# Mutating a nanobody against Heliobacterium SpoVG

This site on the septation regulator SpoVG from Heliobacterium posed a problem of mixed chemistry. A target helix interleaved charges (lysine, aspartate, glutamate, arginine) with hydrophobic side chains, beside similarly mixed strands and loops. A binder had to cover the nonpolar surface without stranding the charges.

Target sequence: MMVTNVKLKKFDAERKVKAVVSVTLDNAFVVHDIKVVESPKGLIVTMPSRKIRSGGYRDIAHPISQEAREMISKAVLDTFERAQIEGASTL

Starting nanobody: QVQLQESGGGLVQPGGSLRLSCAASGTIVSLYAMGWYRQAPGKERELVASIFSSGRTDYAESVEGRFTISRDNVKNTLYLQMNSLKPEDTAMYYCRDGIRNSWGQGTQVTVSS

A model of the two together, with the target as the first chain:
């Protein structure tokens, strides 16, 4: 299983949620509403989730292996950081 | 409240070397993408070197093989080692935190005989 595309949909440097992202797996399956979030330990990648009746959240989709989790997170963060550095207004 | 302070610029002969420093506060240089940019008089500011949170680095074609970006997590400082300097490297050099879009004040590098 491989990430075959990453699309940044929303970009906000001033909020803790820095971007909303779509990830395509194996050219066959897309996961929407993945987020890049700022935390005290740096940027983290969160899976799409919904609020449940008990007041918590449940992921709609998530990686079930550490390898898959790292692959998705790395691809998302690489894409986000490149856009920040290379696409930033320098004027 | 990110603050970035560049230093290490100066006058150097062609072929010489300089090491630029960017001392940071209000951010942690190892957690985010950071870059060095330069602006010569009358030109647009251009990206020279990048370091990503993973530690991966990228360089502009014009400086590849001559410049090295690095960081020191203990000192919270970003560096640019510049070797084999050419007159066309003359510019004001800036560091930048990509997440906060924060810039330093710049440090002048002048390469002339």
């Amino acid at each position: 299983m491989m990430v075959t595309n990453v699309k940044l949909k929303k970009f906000d440097a001033e909020r803790k949620v820095k971007a909303v992202v779509s990830v395509t797996l194996d050219n066959a399956f897309v996961v929407h509403d993945i987020k890049v979030v700022e935390s005290p330990k740096g940027l983290i990648v969160t899976m799409p989730s919904r609020k449940i009746r008990s007041g918590g959240y449940r992921d709609i989709a998530h990686p079930i292996s550490q390898e898959a989790r790292e692959m998705i997170s790395k691809a998302v963060l690489d894409t986000f950081e490149r856009a920040q550095i290379e696409g930033a207004s320098t004027l | 409240q990110v603050q970035l302070q560049e230093s290490g610029g100066g006058l150097v002969q062609p072929g010489g070397s300089l090491r630029l420093s960017c001392a940071a506060s209000g951010t942690i240089v190892s957690l985010y993408a950071m870059g060095w940019y330069r602006q010569a008089p009358g030109k647009e500011r251009e990206l020279v070197a990048s370091i990503f949170s993973s530690g991966r680095t990228d360089y502009a074609e014009s400086v590849e093989g001559r410049f090295t970006i690095s960081r020191d997590n203990v000192k919270n400082t970003l560096y640019l080692q510049m070797n084999s300097l050419k007159p066309e490297d003359t510019a004001m050099y800036y560091c930048r935190d990509g997440i906060r879009n924060s810039w330093g004040q710049g440090t002048q590098v002048t390469v002339s005989s």

All structures and binding effects here came from model predictions, and none was measured experimentally. Numbering ran sequentially along each chain, without an antibody scheme. Each round mutated three binder residues in the incumbent, the best design so far, so no outcome could be pinned on one mutation.

## Round 1: Leu31→Tyr + Ser53→Lys + Asp58→Tyr

This variant was a far poorer predicted binder than the starting design and had no reliable pose. Originally, CDR1 Leu31 lay against target Lys41 and Gly42, while CDR2 Ser53 hydrogen-bonded to target Glu81 and Asp58 paired with target Arg82. Tyrosine could not reproduce that salt bridge, one possible cost.

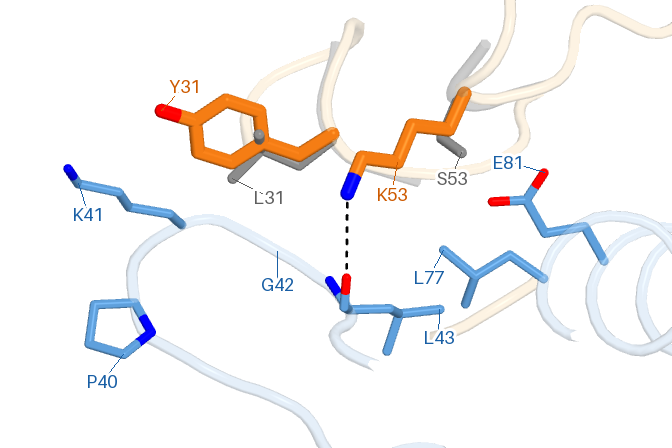
Leu31→Tyr and Ser53→Lys near target Lys41, Gly42 and Glu81, with old side chains gray, new ones orange and target residues blue. Throughout, dashed lines are the polar contacts of just the one model drawn; the discussion ignores those that don't recur across predictions.

## Round 2: Ser50→Val + Arg56→Trp + Ile99→Tyr

The prediction put this set behind. In CDR2, Val50 improved contact with target Ile85, but Trp56 gave up a salt bridge to target Asp78 and found no lasting partner. CDR3 position 99 left target Leu43 and Phe80 to hydrogen-bond with Glu38, perhaps displacing binder Tyr32, which lost that bond.

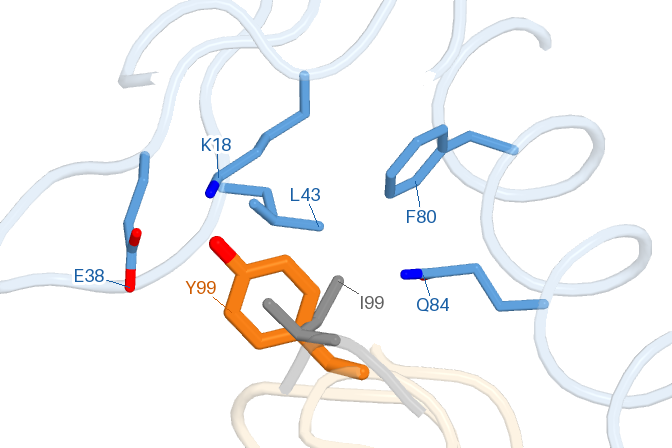
Ile99→Tyr with target Glu38, Leu43 and Phe80.

## Round 3: Phe52→His + Ile99→Ser + Arg100→His

These mutations came out far behind, without a credible modelled complex. CDR2 Phe52 had rested on target Glu81 and Arg82, and CDR3 Arg100 had paired with target Glu38. Making both Phe52 and Ile99 more polar may have removed too much hydrophobic contact.

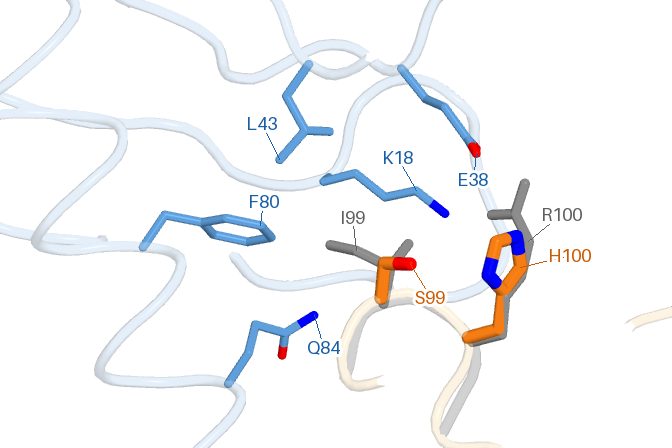
Phe52's neighbours in sequence aside, Ile99→Ser and Arg100→His are laid onto the earlier pose near target Glu38, Leu43 and Phe80.

## Round 4: Phe52→Leu + Ser53→Asn + Ile99→Tyr

The result was a poorer predicted binder. Leu52 shifted from target Arg82 toward Asp78, and Asn53 kept only the backbone hydrogen bond to target Glu81. Tyr99 spread across target Lys18, Glu38, Leu43, Phe80 and Gln84, but binder Tyr32 again lost its bond to Glu38. Broader contact evidently did not offset the losses.

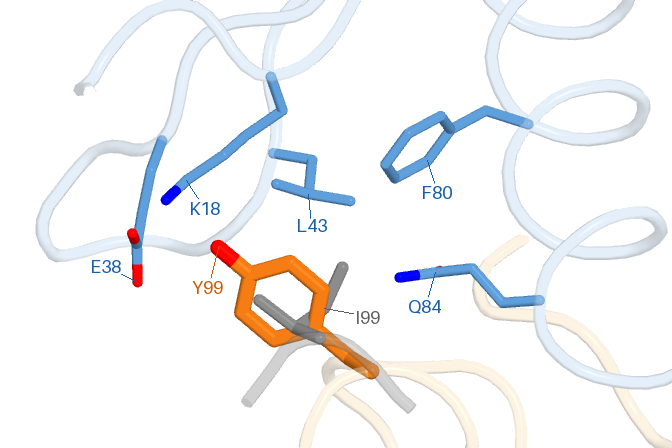
Ile99→Tyr among target Lys18, Glu38, Leu43, Phe80 and Gln84.

## Round 5: Leu31→Ile + Tyr32→Phe + Arg100→Tyr

This combination also fell behind in the prediction. CDR1 kept its packing on target Lys41, Gly42 and Leu43, but Phe32 lacked the hydroxyl that had bonded to target Glu38. Tyr100 replaced the salt bridge to that glutamate with a neutral hydrogen bond, so weaker pairing there was a plausible cause.

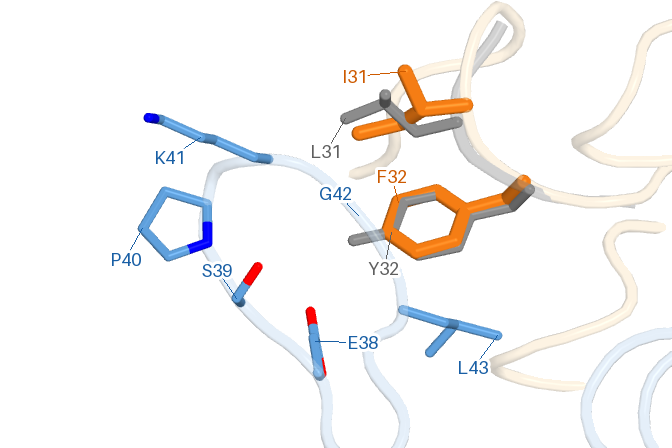
Tyr32→Phe and Leu31→Ile beside target Glu38, Lys41, Gly42 and Leu43.

## Round 6: Tyr32→Leu + Ser53→Asn + Ile99→Phe

A much poorer predicted binder emerged, with no dependable pose to explain it. The mutations removed the hydroxyls facing target Glu38 and Glu81 and put a ring where Ile99 had met target Leu43 and Phe80.

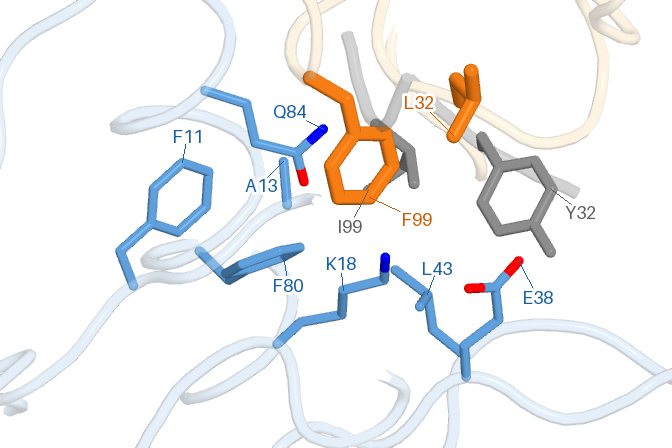
Ile99→Phe and Tyr32→Leu near target Glu38, Leu43 and Phe80.

## Round 7: Arg56→Ser + Gly98→Ala + Ile99→Gln

This variant came out ahead in the prediction and became the incumbent, with all three mutations carried forward. Arg56 had paired with target Asp78 but sat near the like charge of Arg82. Ser56 instead hydrogen-bonded to target Lys74, while binder Ser54 picked up Asp78.

In CDR3, Ala98 traded glycine's backbone bond to target Gln84 for packing on Gln84 and Ile85. Gln99 exchanged hydrophobic contact for hydrogen bonds to target Glu38 and Gln84. An amide, able to both donate and accept, probably suited that polar pair.

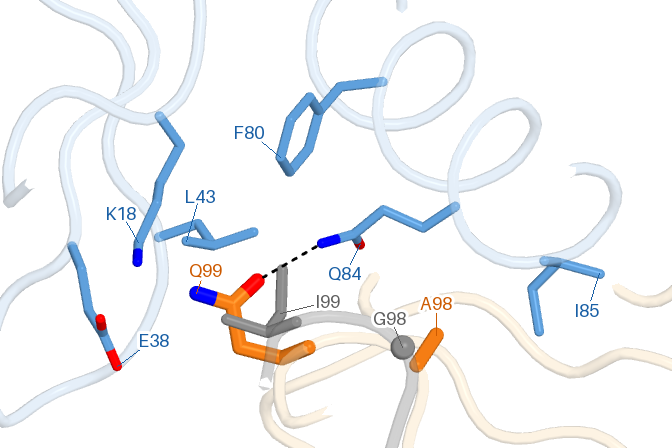
Ile99→Gln and Gly98→Ala with target Glu38, Gln84 and Ile85.

## Round 8: Phe52→Trp + Arg100→Gly + Asn101→Asp

Against the new incumbent, this was a far poorer predicted binder whose placement was uncertain. Tryptophan may have crowded the target helix at Glu81 and Arg82. CDR3 also lost its salt bridge to target Glu38 and gained a negative charge at position 101, previously without a steady contact.

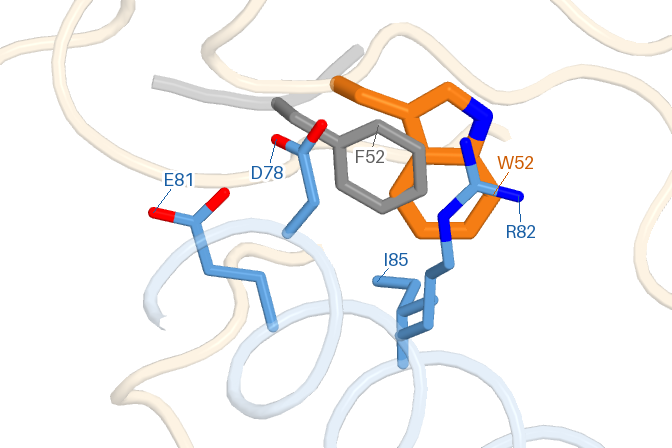
Phe52→Trp near target Glu81, Arg82 and Ile85.

## Round 9: Phe52→Tyr + Ser54→Ala + Asn101→Phe

The model placed this design behind. Tyr52 extended the ring's reach to target Ile85, and Phe101 found target Leu91. However, Ala54 could not hydrogen-bond to target Asp78, which binder Ser56 took up, and CDR3 Arg96 lost its bond to the target's Gln84 backbone. Those losses may have outweighed the added packing.

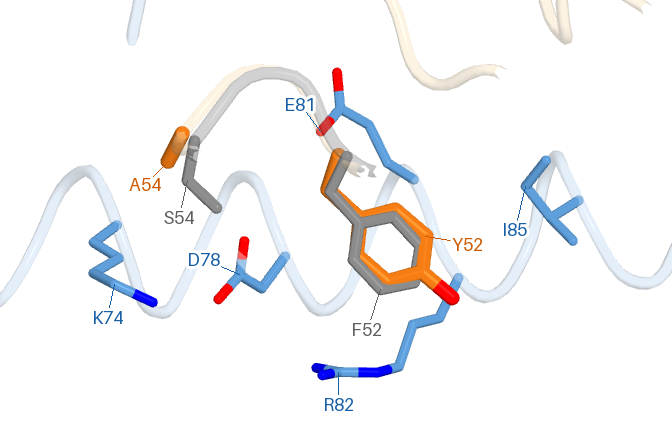
Phe52→Tyr and Ser54→Ala along target Lys74, Asp78, Glu81, Arg82 and Ile85.

## Round 10: Phe52→Tyr + Asp58→Glu + Arg100→His

This set gave a better predicted binder and replaced the incumbent. Tyr52 again covered target Glu81, Arg82 and Ile85, this time with the bonds from binder Ser54 and Arg96 intact. The longer Glu58 preserved the salt bridge to target Arg82, although it approached the like charge of Glu86.

His100 made no stable contact, and binder Tyr32 also let go of target Glu38, leaving Gln99 bonded to it. The extra helix packing may have paid for these losses, but the contacts did not fully explain the gain.

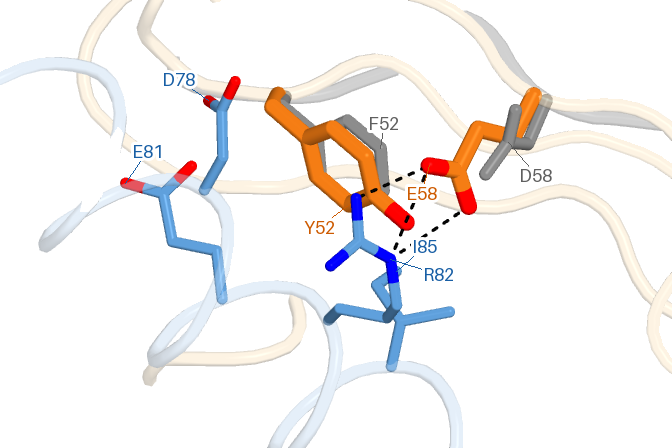
Phe52→Tyr and Asp58→Glu with target Glu81, Arg82 and Ile85.

## Round 11: Tyr52→His + Ser54→Gln + Gln99→Trp

The prediction left this variant far behind the updated incumbent. His52 gained a hydrogen bond to target Asp78 but lost Ile85, while Gln54 gave up Asp78 and lay against target Lys74 and Leu77. Trp99 packed widely and still bonded to target Glu38, but no longer to Gln84. Bulk seemed a poor substitute for the amide's paired bonds.

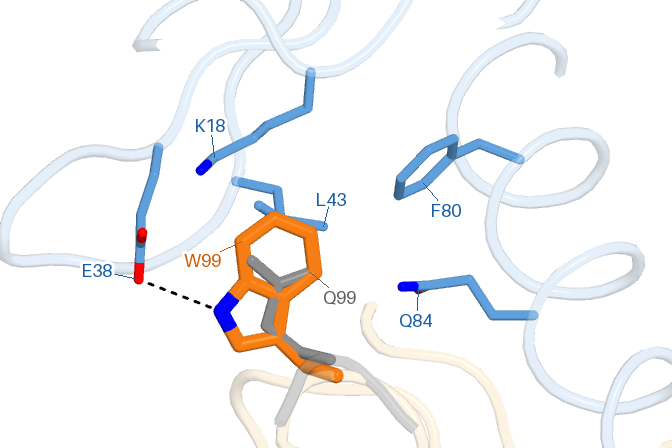
Gln99→Trp among target Lys18, Glu38, Leu43, Phe80 and Gln84.

## Round 12: Leu31→Met + Ala33→Pro + Ala98→Tyr

Here the design was a poorer predicted binder. Met31 preserved leucine's contacts, but CDR1 Pro33 lost target Ile85, and Tyr98 moved from target Gln84 toward Ala88. Binder framework residues Tyr37 and Leu47 also lost their hold on Ile85, suggesting that the replacements disturbed the close fit around it.

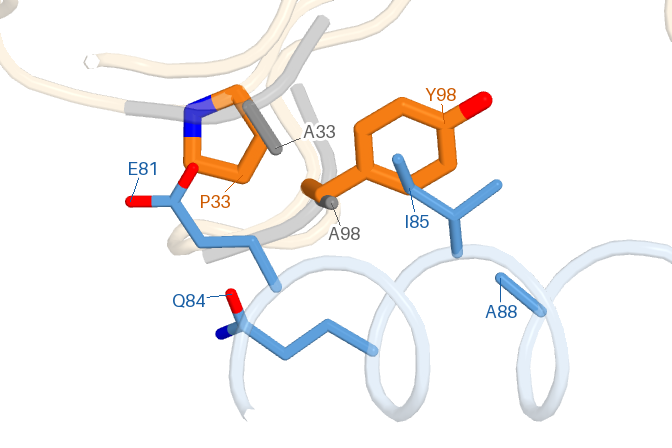
Ala98→Tyr and Ala33→Pro near target Glu81, Gln84, Ile85 and Ala88.

## Round 13: Ser50→Leu + Tyr52→Thr + Ser53→Asn

These CDR2 mutations came out far behind, and the model settled on no trustworthy pose. Threonine was probably too short to replace Tyr52 across the target helix. The neighbouring mutations also altered contact points with target Ile85 and Glu81.

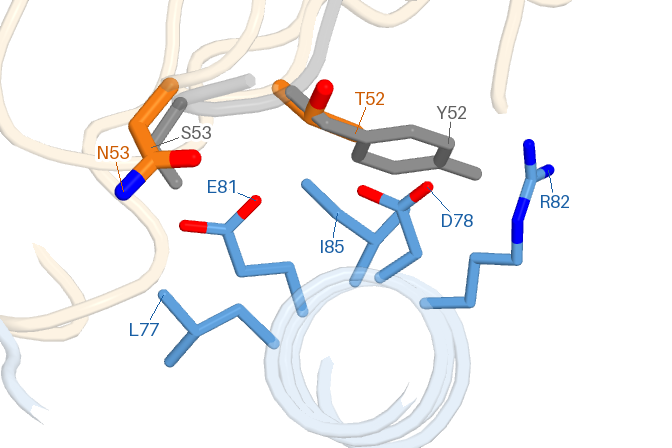
Tyr52→Thr and Ser53→Asn beside target Glu81, Arg82 and Ile85.

## Round 14: Ser53→Arg + Glu58→Asp + Arg96→Leu

The variant trailed in the prediction. Arg53 packed on target Leu77 and Glu81 without forming a salt bridge, and binder Ser54 and Ser56 lost their bonds to target Asp78 and Lys74. Asp58 still paired with target Arg82, but Leu96 could not bond to the target's Gln84 backbone. The interface appeared to loosen at both ends of the helix.

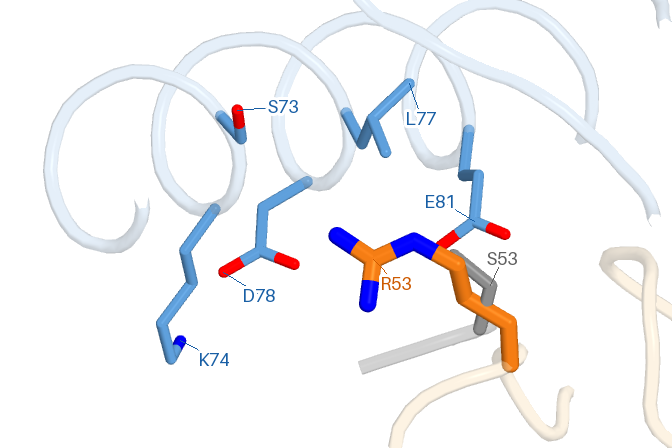
Ser53→Arg near target Lys74, Leu77, Asp78 and Glu81.

## Round 15: Leu31→Trp + Ser54→Glu + Arg96→Asn

This was a much poorer predicted binder, lacking a convincing pose. Glu54 put a negative charge where serine had bonded to target Asp78, a likely repulsion. Trp31 added bulk by the target's Lys41 loop, and Asn96 lacked arginine's reach.

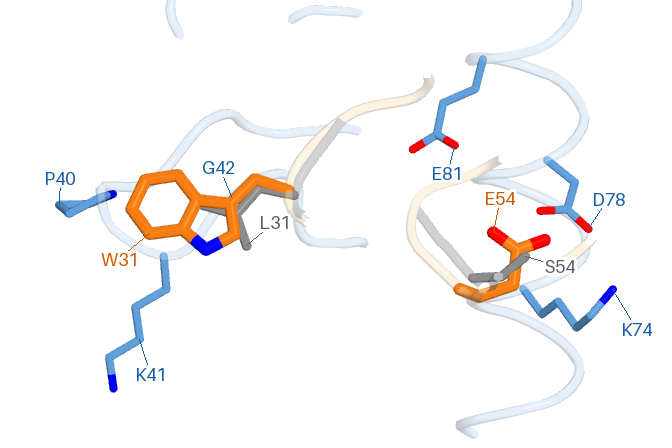
Ser54→Glu and Leu31→Trp laid onto the earlier pose, near target Lys41, Gly42, Lys74 and Asp78.

## Round 16: Leu31→Ser + Gly35→Glu + Ser50→Thr

The model put this combination far behind. Ser31 swapped packing for a hydrogen bond to the target's Lys41 backbone. CDR1 Glu35 pressed on target Ile85, which glycine had only grazed, while binder Ala33, Tyr37 and Thr50 lost or weakened their contacts with it. A carboxylate was probably ill suited to that hydrophobic spot.

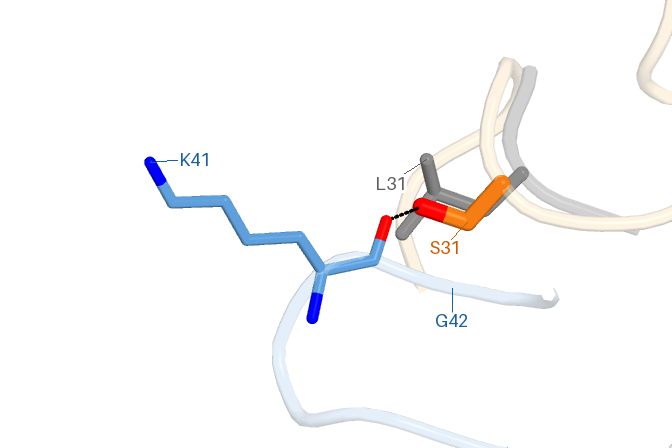
Leu31→Ser beside target Lys41 and Gly42.

## Round 17: Tyr32→Ile + Ser53→His + Ser56→Arg

Predicted binding was far poorer. Ile32 lost the packing on target Gly42 and Leu43, although His53 kept both bonds to target Glu81. Arg56 regained its salt bridge to target Asp78, but now sat near the positive Lys74, and binder Ser54 lost both partners. The serine pair seemed a better match for these adjacent opposite charges.

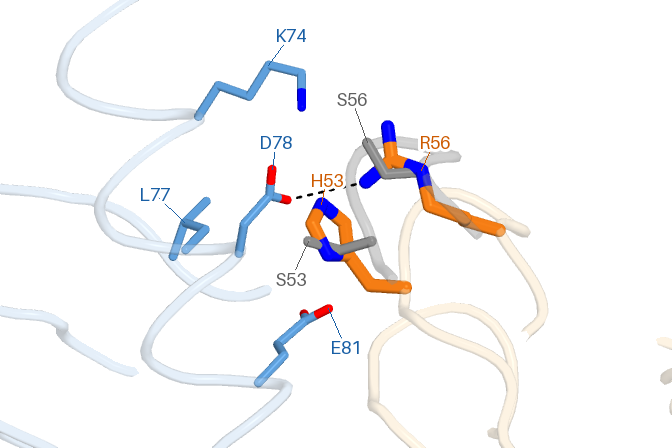
Ser53→His and Ser56→Arg along target Lys74, Asp78 and Glu81.

## Round 18: Tyr32→Glu + Gly35→Ser + Asn101→Gln

This design finished far behind in the prediction. Glu32 bonded to the target's Leu43 backbone but lost Gly42, and may have been repelled by nearby target Glu38. Ser35 touched target Ile85 as binder Ser50 lost it, while Gln101, like asparagine, found no regular partner.

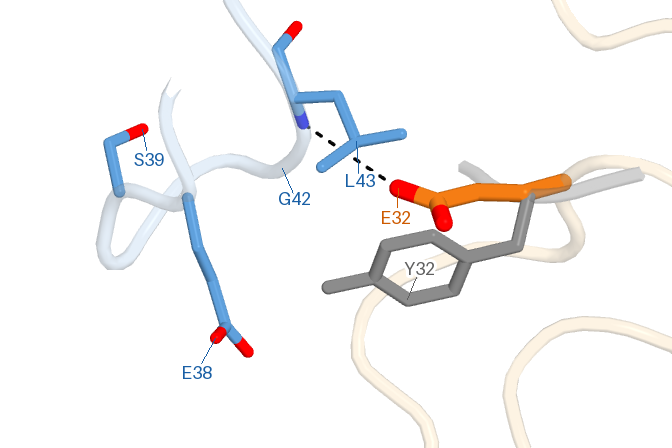
Tyr32→Glu with target Glu38, Gly42 and Leu43.

## Round 19: Ser54→Arg + Glu58→Gln + Arg96→Asp

The outcome was a far poorer predicted binder. Arg54 reached a new salt bridge with target Glu70 but abandoned Asp78. Neutral Gln58 scarcely met target Arg82, and Asp96 lost the bond to the target's Gln84 backbone. One new ion pair apparently could not replace three established polar contacts.

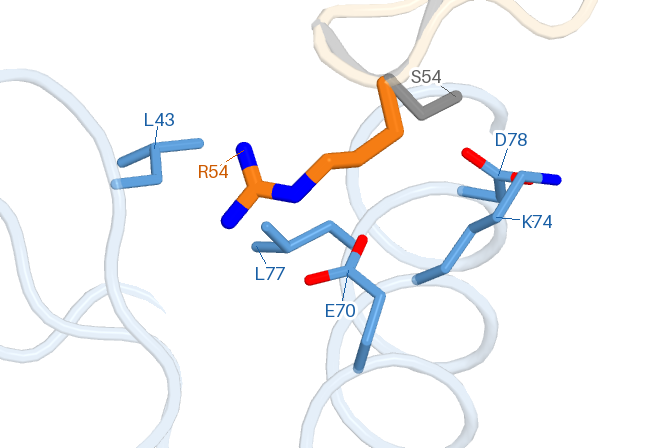
Ser54→Arg near target Glu70, Lys74, Leu77 and Asp78.

## The resulting design

The round 10 design was the best overall, a far better predicted binder than the start, with a confidently modelled interface. It carried Phe52→Tyr + Arg56→Ser + Asp58→Glu + Gly98→Ala + Ile99→Gln + Arg100→His.

Final nanobody: QVQLQESGGGLVQPGGSLRLSCAASGTIVSLYAMGWYRQAPGKERELVASIYSSGSTEYAESVEGRFTISRDNVKNTLYLQMNSLKPEDTAMYYCRDAQHNSWGQGTQVTVSS

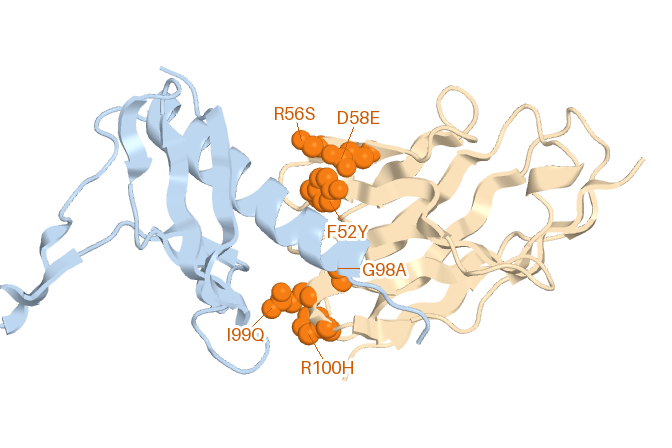
The whole final complex, with the target pale blue, the binder pale orange and side chains differing from the start as orange spheres.

## What this target wanted from a binder

The predictions favored a close fit around target Ile85, built from binder Ala33, Ser50 and Ala98 together with Tyr37, Leu47 and Tyr52, with glycine left at 35. Along the charged helix, they favored serines at binder 53, 54 and 56, facing target Glu81, Asp78 and Lys74, and an acid at 58 for target Arg82. Binder Arg96 held the target's Gln84 backbone, Gln99 linked target Glu38 and Gln84, and Leu31 and Tyr32 covered target Lys41 to Leu43.

Variants came out behind when they carried aromatic rings at binder 99, non-aromatic residues or histidine or tryptophan at 52, longer side chains at 53 or 54, or any replacement of Leu31, Tyr32 or Arg96. These were trends among grouped mutations, but overall the predictions favored compact polar partners for the target's charges over added bulk.